Designing a minibinder against the putative regulator pdtaR

The target is the putative transcriptional regulatory protein pdtaR from Novipirellula aureliae, possibly just one domain of it. The site combines an acidic patch at the start of a helix with neighboring loops, one of which presents a proline and a phenylalanine. All structures and binding outcomes here come from computation, not measurement.

Target sequence: MLPTTCSLRILIADDEQDIREYFERLLPRLGHHLIGQAADGVELLELVERDPPDLIITDVMMPRLDGIQAVEKIAKQYSVPIIMISSLDRPSALPNQFIIDYLVKPFGAAELDAAIKRSASPPHRE

Starting binder sequence: MSQEERDAIAFVELSREFKERVAAGEESFNDISFDVANKSEEGGSEEFAREFRKMLNVALRAHKAQ

In silico complex, binder last:
């Protein structure tokens, strides 16, 4: 049985405007709603508190408050799955239970779509 | 045509497109990199797409270090 694909309410965080614009164009084509954009971890925290999303996609390296620090604060209050993105290689272990995937830039649309689908209906532990 | 031959063709074509678009200077490096990464999912095997994205990643990191 294929997992049910639902339209998700997604927040993104990345300090590069062209990356945020890429998501703004791509996410609706994948059937999802971009409900907000943040340029750093502080803005991300504010957006989550105002309107909690179904999924967060965030860069690792951001000014003021980096993505790891932002995720740690969010995880204390919210059970929202997180996809990390970065130009750096995937670490051997992900630092937080809510981080369900890590995509190395640049990634393709199919790669992103698959990660989003995993966040909506992650398979049971094998 | 073998999958190795298809992958080799995709490598040559996508590498040329990437270099030409970067040299033209009309698009951001991120926009080119993500667009070409997306095209690599169409042109060859899954293994090719993953390896090609690694090459794009190296180029992206070198660009950001400038």
């Amino acid at each position: 049985m294929l997992p049910t694909t639902c339209s998700l309410r997604i927040l993104i965080a990345d300090d590069e405007q062209d990356i945020r614009e890429y998501f703004e164009r791509l996410l609706p084509r994948l059937g999802h709603h971009l409900i907000g954009q943040a340029a750093d971890g502080v803005e991300l925290l504010e957006l989550v508190e105002r309107d909690p999303p179904d999924l967060i996609i965030t860069d690792v390296m951001m000014p003021r408050l980096d993505g790891i620090q932002a995720v740690e604060k969010i995880a204390k209050q919210y059970s929202v799955p997180i996809i990390m993105i970065s130009s750096l290689d995937r670490p051997s272990a992900l630092p937080n239970q809510f981080i369900i995937d890590y995509l190395v830039k640049p990634f393709g649309a199919a790669e992103l779509d698959a990660a989003i689908k995993r966040s909506a209906s992650p398979p049971h532990r094998e | 045509m073998s999958q190795e031959e298809r992958d080799a063709i995709a490598f040559v074509e996508l590498s040329r497109e990437f270099k030409e678009r970067v040299a033209a200077g009309e698009e951001s490096f991120n926009d080119i990199s993500f667009d070409v990464a997306n095209k690599s999912e169409e042109g060859g095997s899954e293994e090719f797409a993953r390896e090609f994205r690694k090459m794009l990643n190296v180029a992206l990191r070198a660009h950001k270090a400038q």

The 66-residue binder meets the site mainly through helices 2 and 3. Each variant is made from, and compared with, the best design so far, called the parent. Replacements are always in the binder.

1. Phe34Val with Leu56His ranks far worse. In the parent, Phe34 of helix 2 lies against target Ile19, Tyr22 and Lys105 to Phe107, while Leu56 of helix 3 touches target Pro106. The variant has no reliable placement. Shrinking one side chain and making the other polar probably weakens this nonpolar cluster, though their effects cannot be separated.

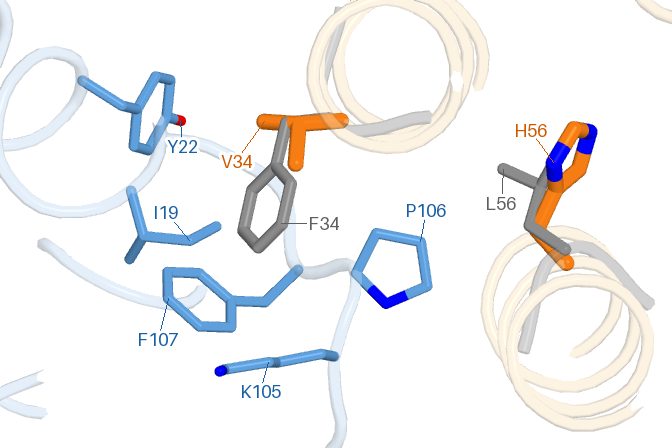
Phe34Val and Leu56His overlaid on the parent's pose near target Ile19, Tyr22 and Lys105 to Phe107, with old side chains gray, new ones orange and target residues blue. Here and below, any dashes link polar atoms that lie close in one sampled model; the text follows the consensus of the predictions, so the two can differ.

2. Leu56Met alone lowers predicted affinity sharply. Methionine is nonpolar like the leucine beside target Pro106, but more flexible. The binding arrangement becomes uncertain, so no contacts explain why such a mild change costs so much in this parent.

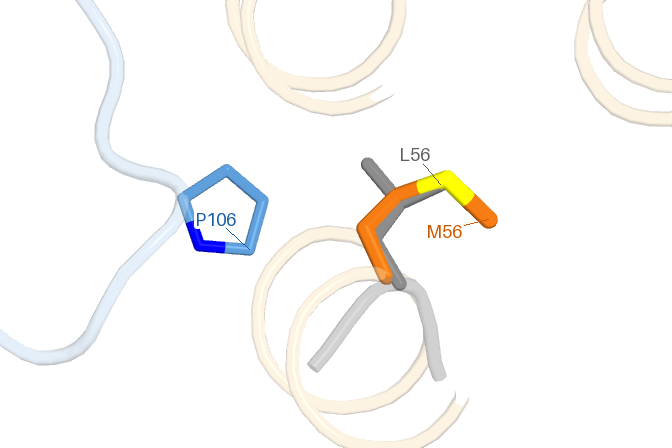
Leu56Met overlaid on the parent's pose beside target Pro106.

3. Combining Ala37Tyr, Glu41Phe and Lys64His is computed to be highly unfavorable. The parent's Ala37 touches target Pro106, Glu41 hydrogen-bonds to the backbone of target Ala110 and Glu111, and Lys64 forms a salt bridge with target Glu16. No dependable complex emerges. Crowding by tyrosine and the loss of polar anchors are both plausible causes.

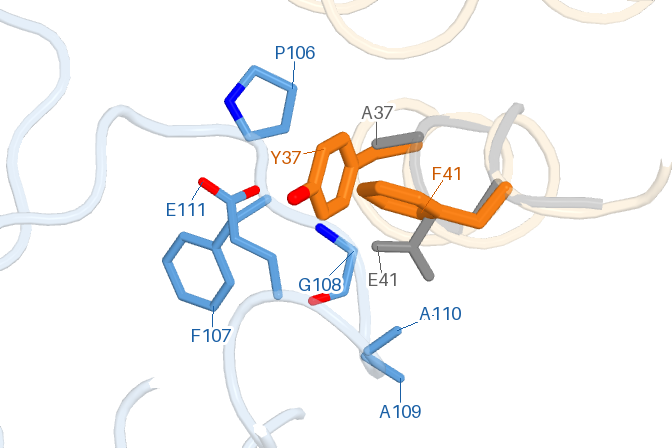
Glu41Phe and Ala37Tyr overlaid on the parent's pose along target Pro106 to Glu111.

4. With Leu60Asp and Arg61Tyr, the design ranks much lower. These helix 3 positions originally contact target Lys105 and Ser87, respectively. The variant cannot be placed with confidence, but aspartate may be too short and polar to cover the lysine's hydrocarbon stem as leucine can.

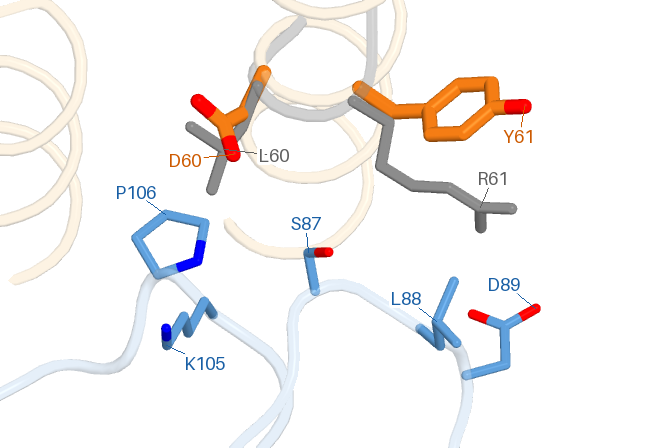
Arg61Tyr and Leu60Asp overlaid on the parent's pose near target Ser87, Asp89 and Lys105.

5. Asn30His, Arg53Ser and Arg61Ala together bring a large decrease in predicted affinity. The parent's Asn30 hydrogen-bonds to target Glu16 and Asp18, Arg53 pairs with target Glu111, and Arg61 rests against target Ser87. The variant's position is unresolved. Removing two positive charges facing acidic surroundings could contribute, as could disturbing the asparagine's bonds.

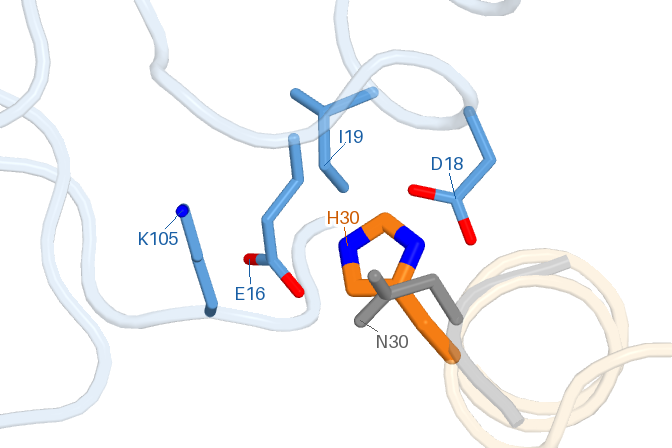
Asn30His overlaid on the parent's pose near target Glu16, Asp18, Ile19 and Lys105.

6. Ala37Gly ranks far lower, and no trustworthy binding geometry is found. Glycine removes the methyl group that touches target Pro106 and also favors helices less than alanine does. Either effect could undermine helix 2 at the interface.

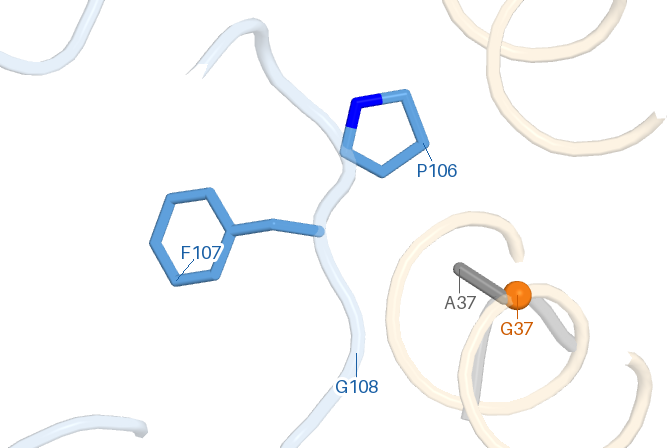
Ala37Gly overlaid on the parent's pose beside target Pro106 to Gly108.

7. The pair Ala37Asp and Asn38Leu is computed to be strongly unfavorable. It puts a charge where alanine meets target Pro106 and removes the amide at position 38, which hydrogen-bonds to the backbone of target Ala109. Both look like chemical mismatches, although the modelled complex is too uncertain to confirm either.

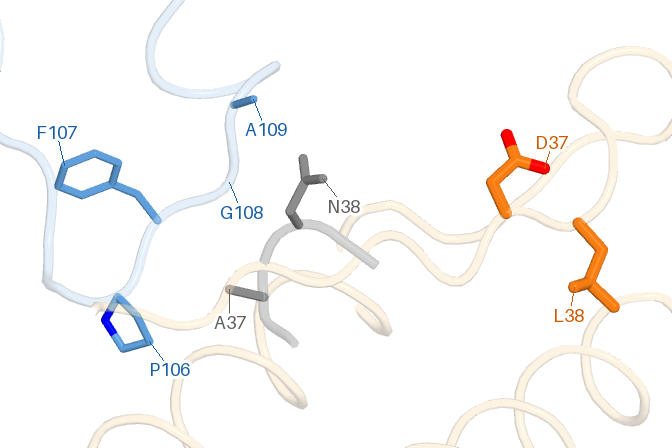
Ala37Asp and Asn38Leu overlaid on the parent's pose along target Pro106 to Ala109.

8. Leu60Tyr increases predicted affinity. Leucine reaches only target Lys105, whereas tyrosine spreads across target Ser87, Lys105 and Pro106. Binder Ala37 also gains contact with target Phe107. The broad ring probably covers these loops more fully, and this variant becomes the parent.

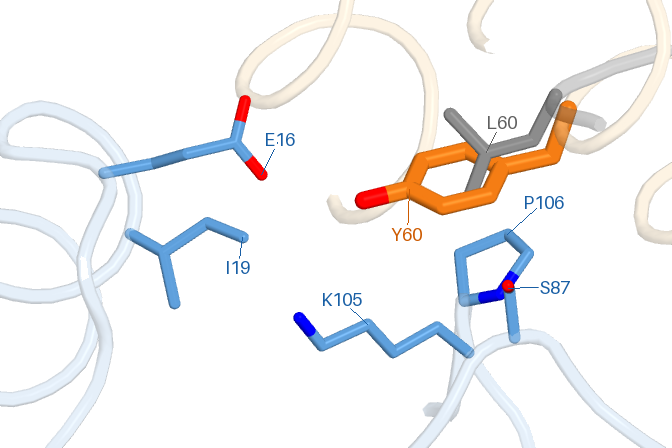
Leu60Tyr among target Glu16, Ile19, Ser87, Lys105 and Pro106.

9. Val12Glu with Lys19Arg ranks higher. Both lie in binder helix 1 and make no lasting contact with the target before or after. The contacts do not explain the gain, which might come through the binder's own fold. Both are carried forward.

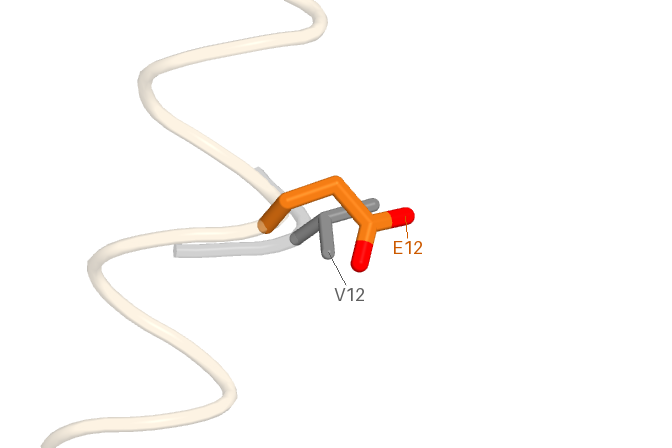
Val12Glu, with no target residue near enough to draw.

10. Lys64Val ranks worse. Valine cannot keep the lysine's salt bridge with target Glu16 and finds no other steady partner. Binder Asn57 also loses contact with target Val104, and binder Asp31 comes close to the like-charged target Asp18. A long, positive side chain appears useful at this end of helix 3.

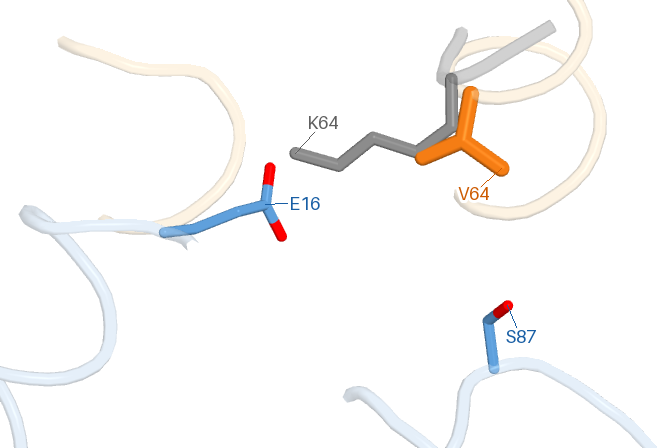
Lys64Val near target Glu16 and Ser87.

11. Arg53His decreases predicted affinity. Arginine forms a salt bridge with target Glu111, while histidine only grazes target Pro106, Gly108 and Glu111. Being shorter and mostly uncharged, it probably cannot supply the same attraction.

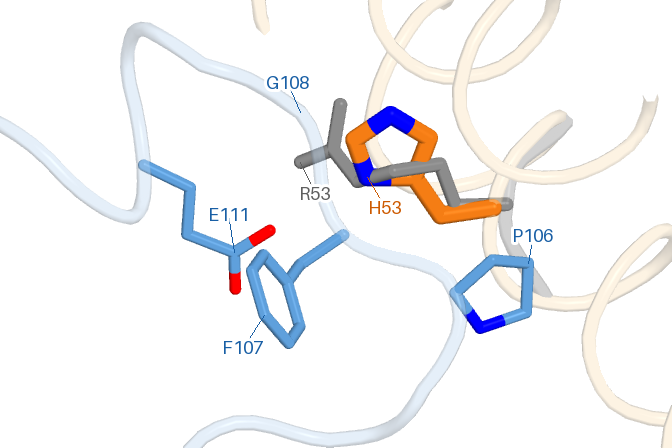
Arg53His near target Pro106 to Gly108 and Glu111.

12. Tyr60Gln is computed to be very unfavorable. Glutamine makes only glancing contact with target Ser87, Lys105 and Pro106, which the ring covers, and binder Lys64 loses its salt bridge with target Glu16. This supports a need for broad, largely nonpolar surface at position 60.

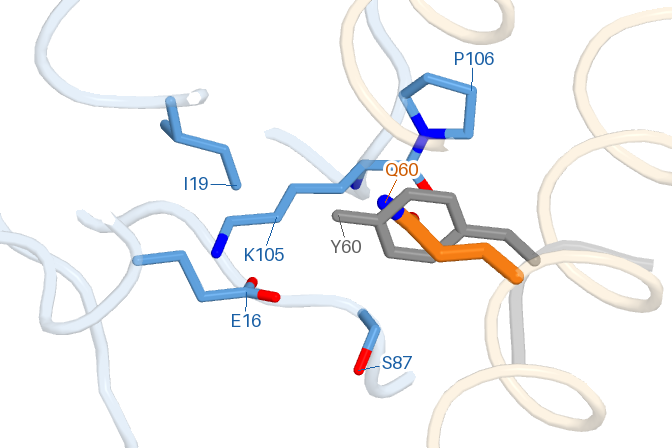
Tyr60Gln among target Glu16, Ile19, Ser87, Lys105 and Pro106.

13. Phe34Trp with Lys64His ranks far worse. Tryptophan keeps the phenylalanine's partners and adds target Ile19, but histidine merely brushes target Glu16 in place of a salt bridge. Nearby, binder Ser28, Asn30 and Asp31 lose their links to target Asp18, Ile19 and Arg25, respectively. The larger ring may displace the start of helix 2, though the lost charge probably matters too.

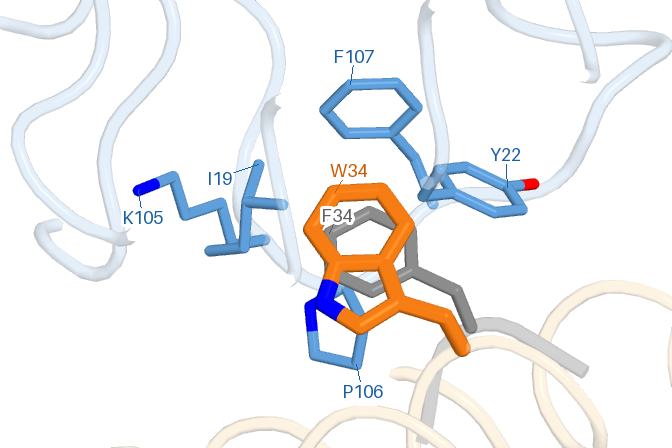
Phe34Trp among target Ile19, Tyr22 and Lys105 to Phe107.

14. Val36Ile, Gly43Arg and Met55Val together are computed to be favorable. They sit in helix 2, the following loop and helix 3, and none steadily touches the target in either design. The benefit has no explanation in the contacts and cannot be assigned to one replacement. All three enter the parent.

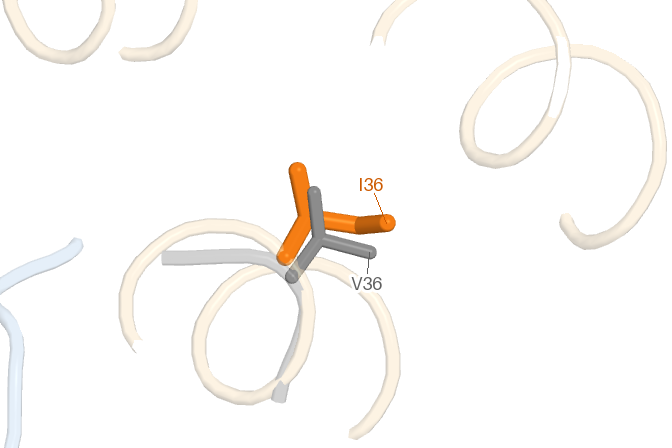
Val36Ile, with no target residue within drawing range.

15. Leu56Phe ranks lower. The ring touches target Pro106 just as leucine does. Binder Phe34 gains target Ile19, and binder Arg61 trades its contact with target Ser87 for a salt bridge to target Asp89. The extra bulk may shift the fit, but the contacts give no clear cause.

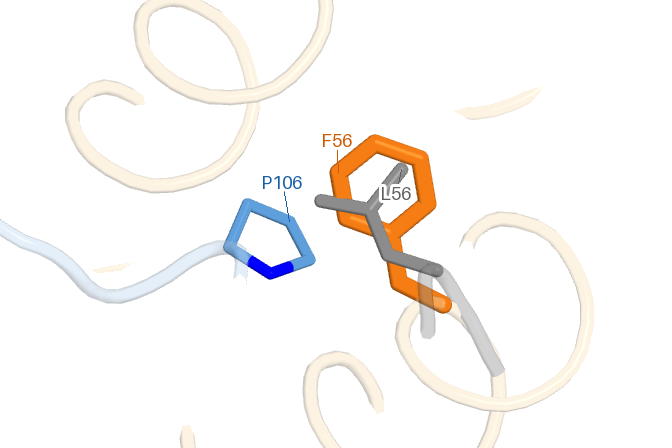
Leu56Phe beside target Pro106.

16. Arg53Lys, Leu56Met and Arg61Lys leave predicted affinity about unchanged, so the parent stays. Lys53 preserves the salt bridge with target Glu111, Met56 still meets target Pro106, and Lys61 keeps target Ser87 while adding a salt bridge to target Asp89. Methionine is tolerated here, unlike in variant 2, so its effect seems to depend on the surrounding sequence.

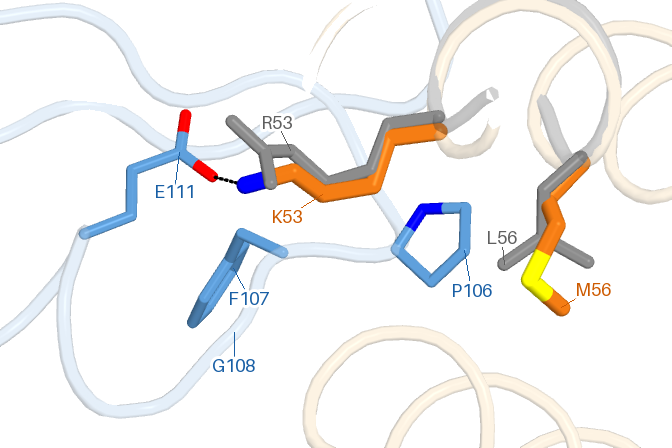
Arg53Lys and Leu56Met near target Pro106 to Gly108 and Glu111.

17. Predicted affinity decreases with Ser28Lys and Ala37Ile. In the loop before helix 2, lysine touches target Asp18 but loses the serine's hydrogen bond. Isoleucine meets target Pro106 and Phe107, as alanine does. Binder Asp31 loses its salt bridge with target Arg25 and approaches target Asp18, while contacts along helix 3 rearrange. The lost bonds or added bulk could each be responsible.

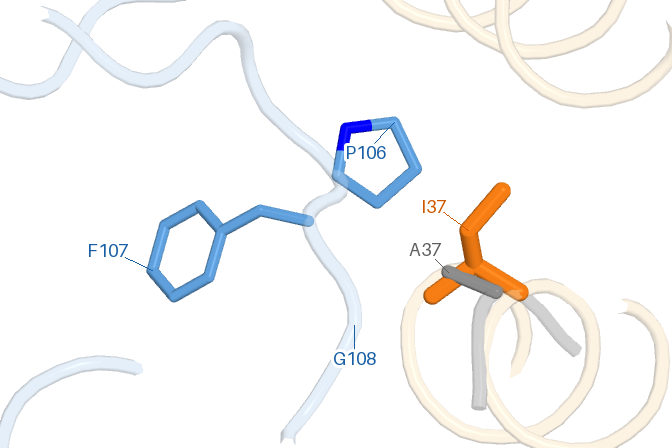
Ala37Ile beside target Pro106 to Gly108.

18. Ser33Leu with Asn38Ser ranks about the same and is not carried forward. Leucine keeps the contact with target Pro106. Ser38 retains the hydrogen bond to the backbone of target Ala109 but lacks the asparagine's bond to target Tyr22. Binder Tyr60 exchanges target Pro106 for target Glu16, and with other small shifts the gains and losses may cancel.

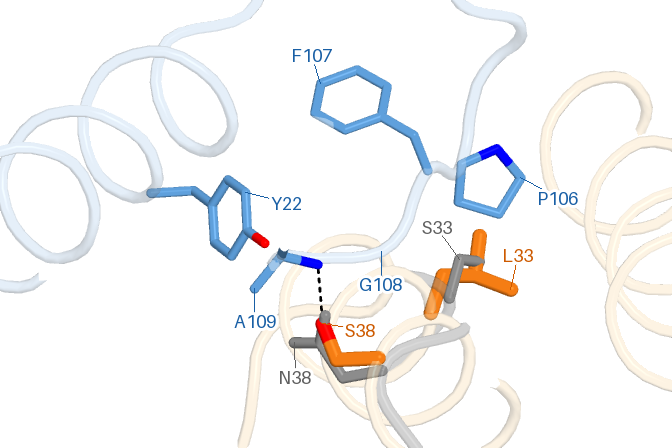
Asn38Ser and Ser33Leu near target Tyr22 and Pro106 to Ala109.

19. Asn30Asp reduces predicted affinity greatly. Aspartate has nearly the same shape and still lies against target Asp18 and Ile19. However, it cannot donate the amide's hydrogen bonds to target Glu16 and Asp18, and it places a negative charge beside both. Repulsion replacing attraction is the likely cause.

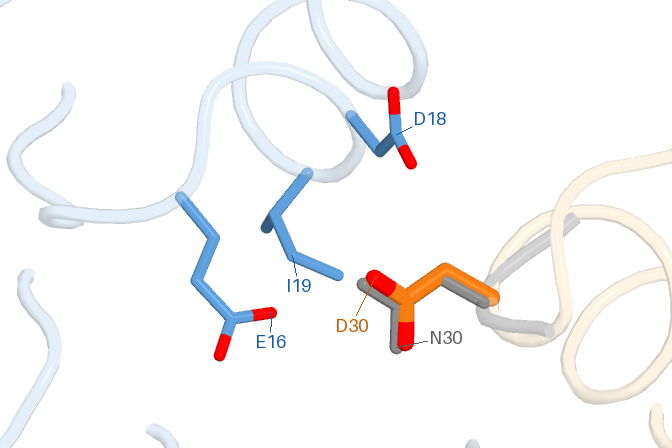
Asn30Asp near target Glu16, Asp18 and Ile19.

The best design overall is variant 14, which ranks far better than the start and has a confidently predicted interface. It carries Val12Glu, Lys19Arg, Val36Ile, Gly43Arg, Met55Val and Leu60Tyr, of which only the last steadily contacts the target.

Final binder sequence: MSQEERDAIAFEELSREFRERVAAGEESFNDISFDIANKSEERGSEEFAREFRKVLNVAYRAHKAQ

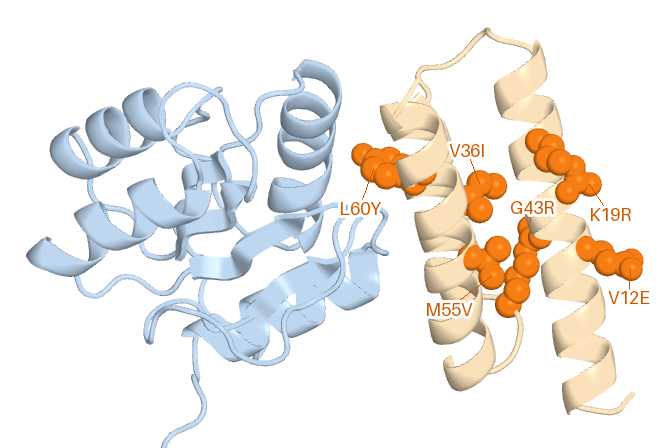
The final complex, with the target pale blue, the binder pale orange and side chains that differ from the start shown as orange spheres.

The predictions favor a close, largely nonpolar fit around target Lys105 to Phe107, supplied by binder Phe34, Ala37, Leu56 and Tyr60. Position 60 does best with a broad aromatic side chain, and position 37 with alanine's small methyl group. Leucine is the safest choice at 56. Phenylalanine remains preferred at 34, although its alternatives appear only in combinations.

Around this center, the predictions favor a neutral hydrogen-bond donor at binder position 30, facing target Glu16 and Asp18, and long, positive side chains at 53 and 64, facing target Glu111 and Glu16. Binder Asn38, Glu41 and Asn57 add hydrogen bonds to the target backbone, though none is tested alone. The changes to avoid are a negative charge at 30, glycine at 37, a smaller polar residue at 60, loss of the flanking salt bridges and, more tentatively, extra bulk at 34, 37 or 56.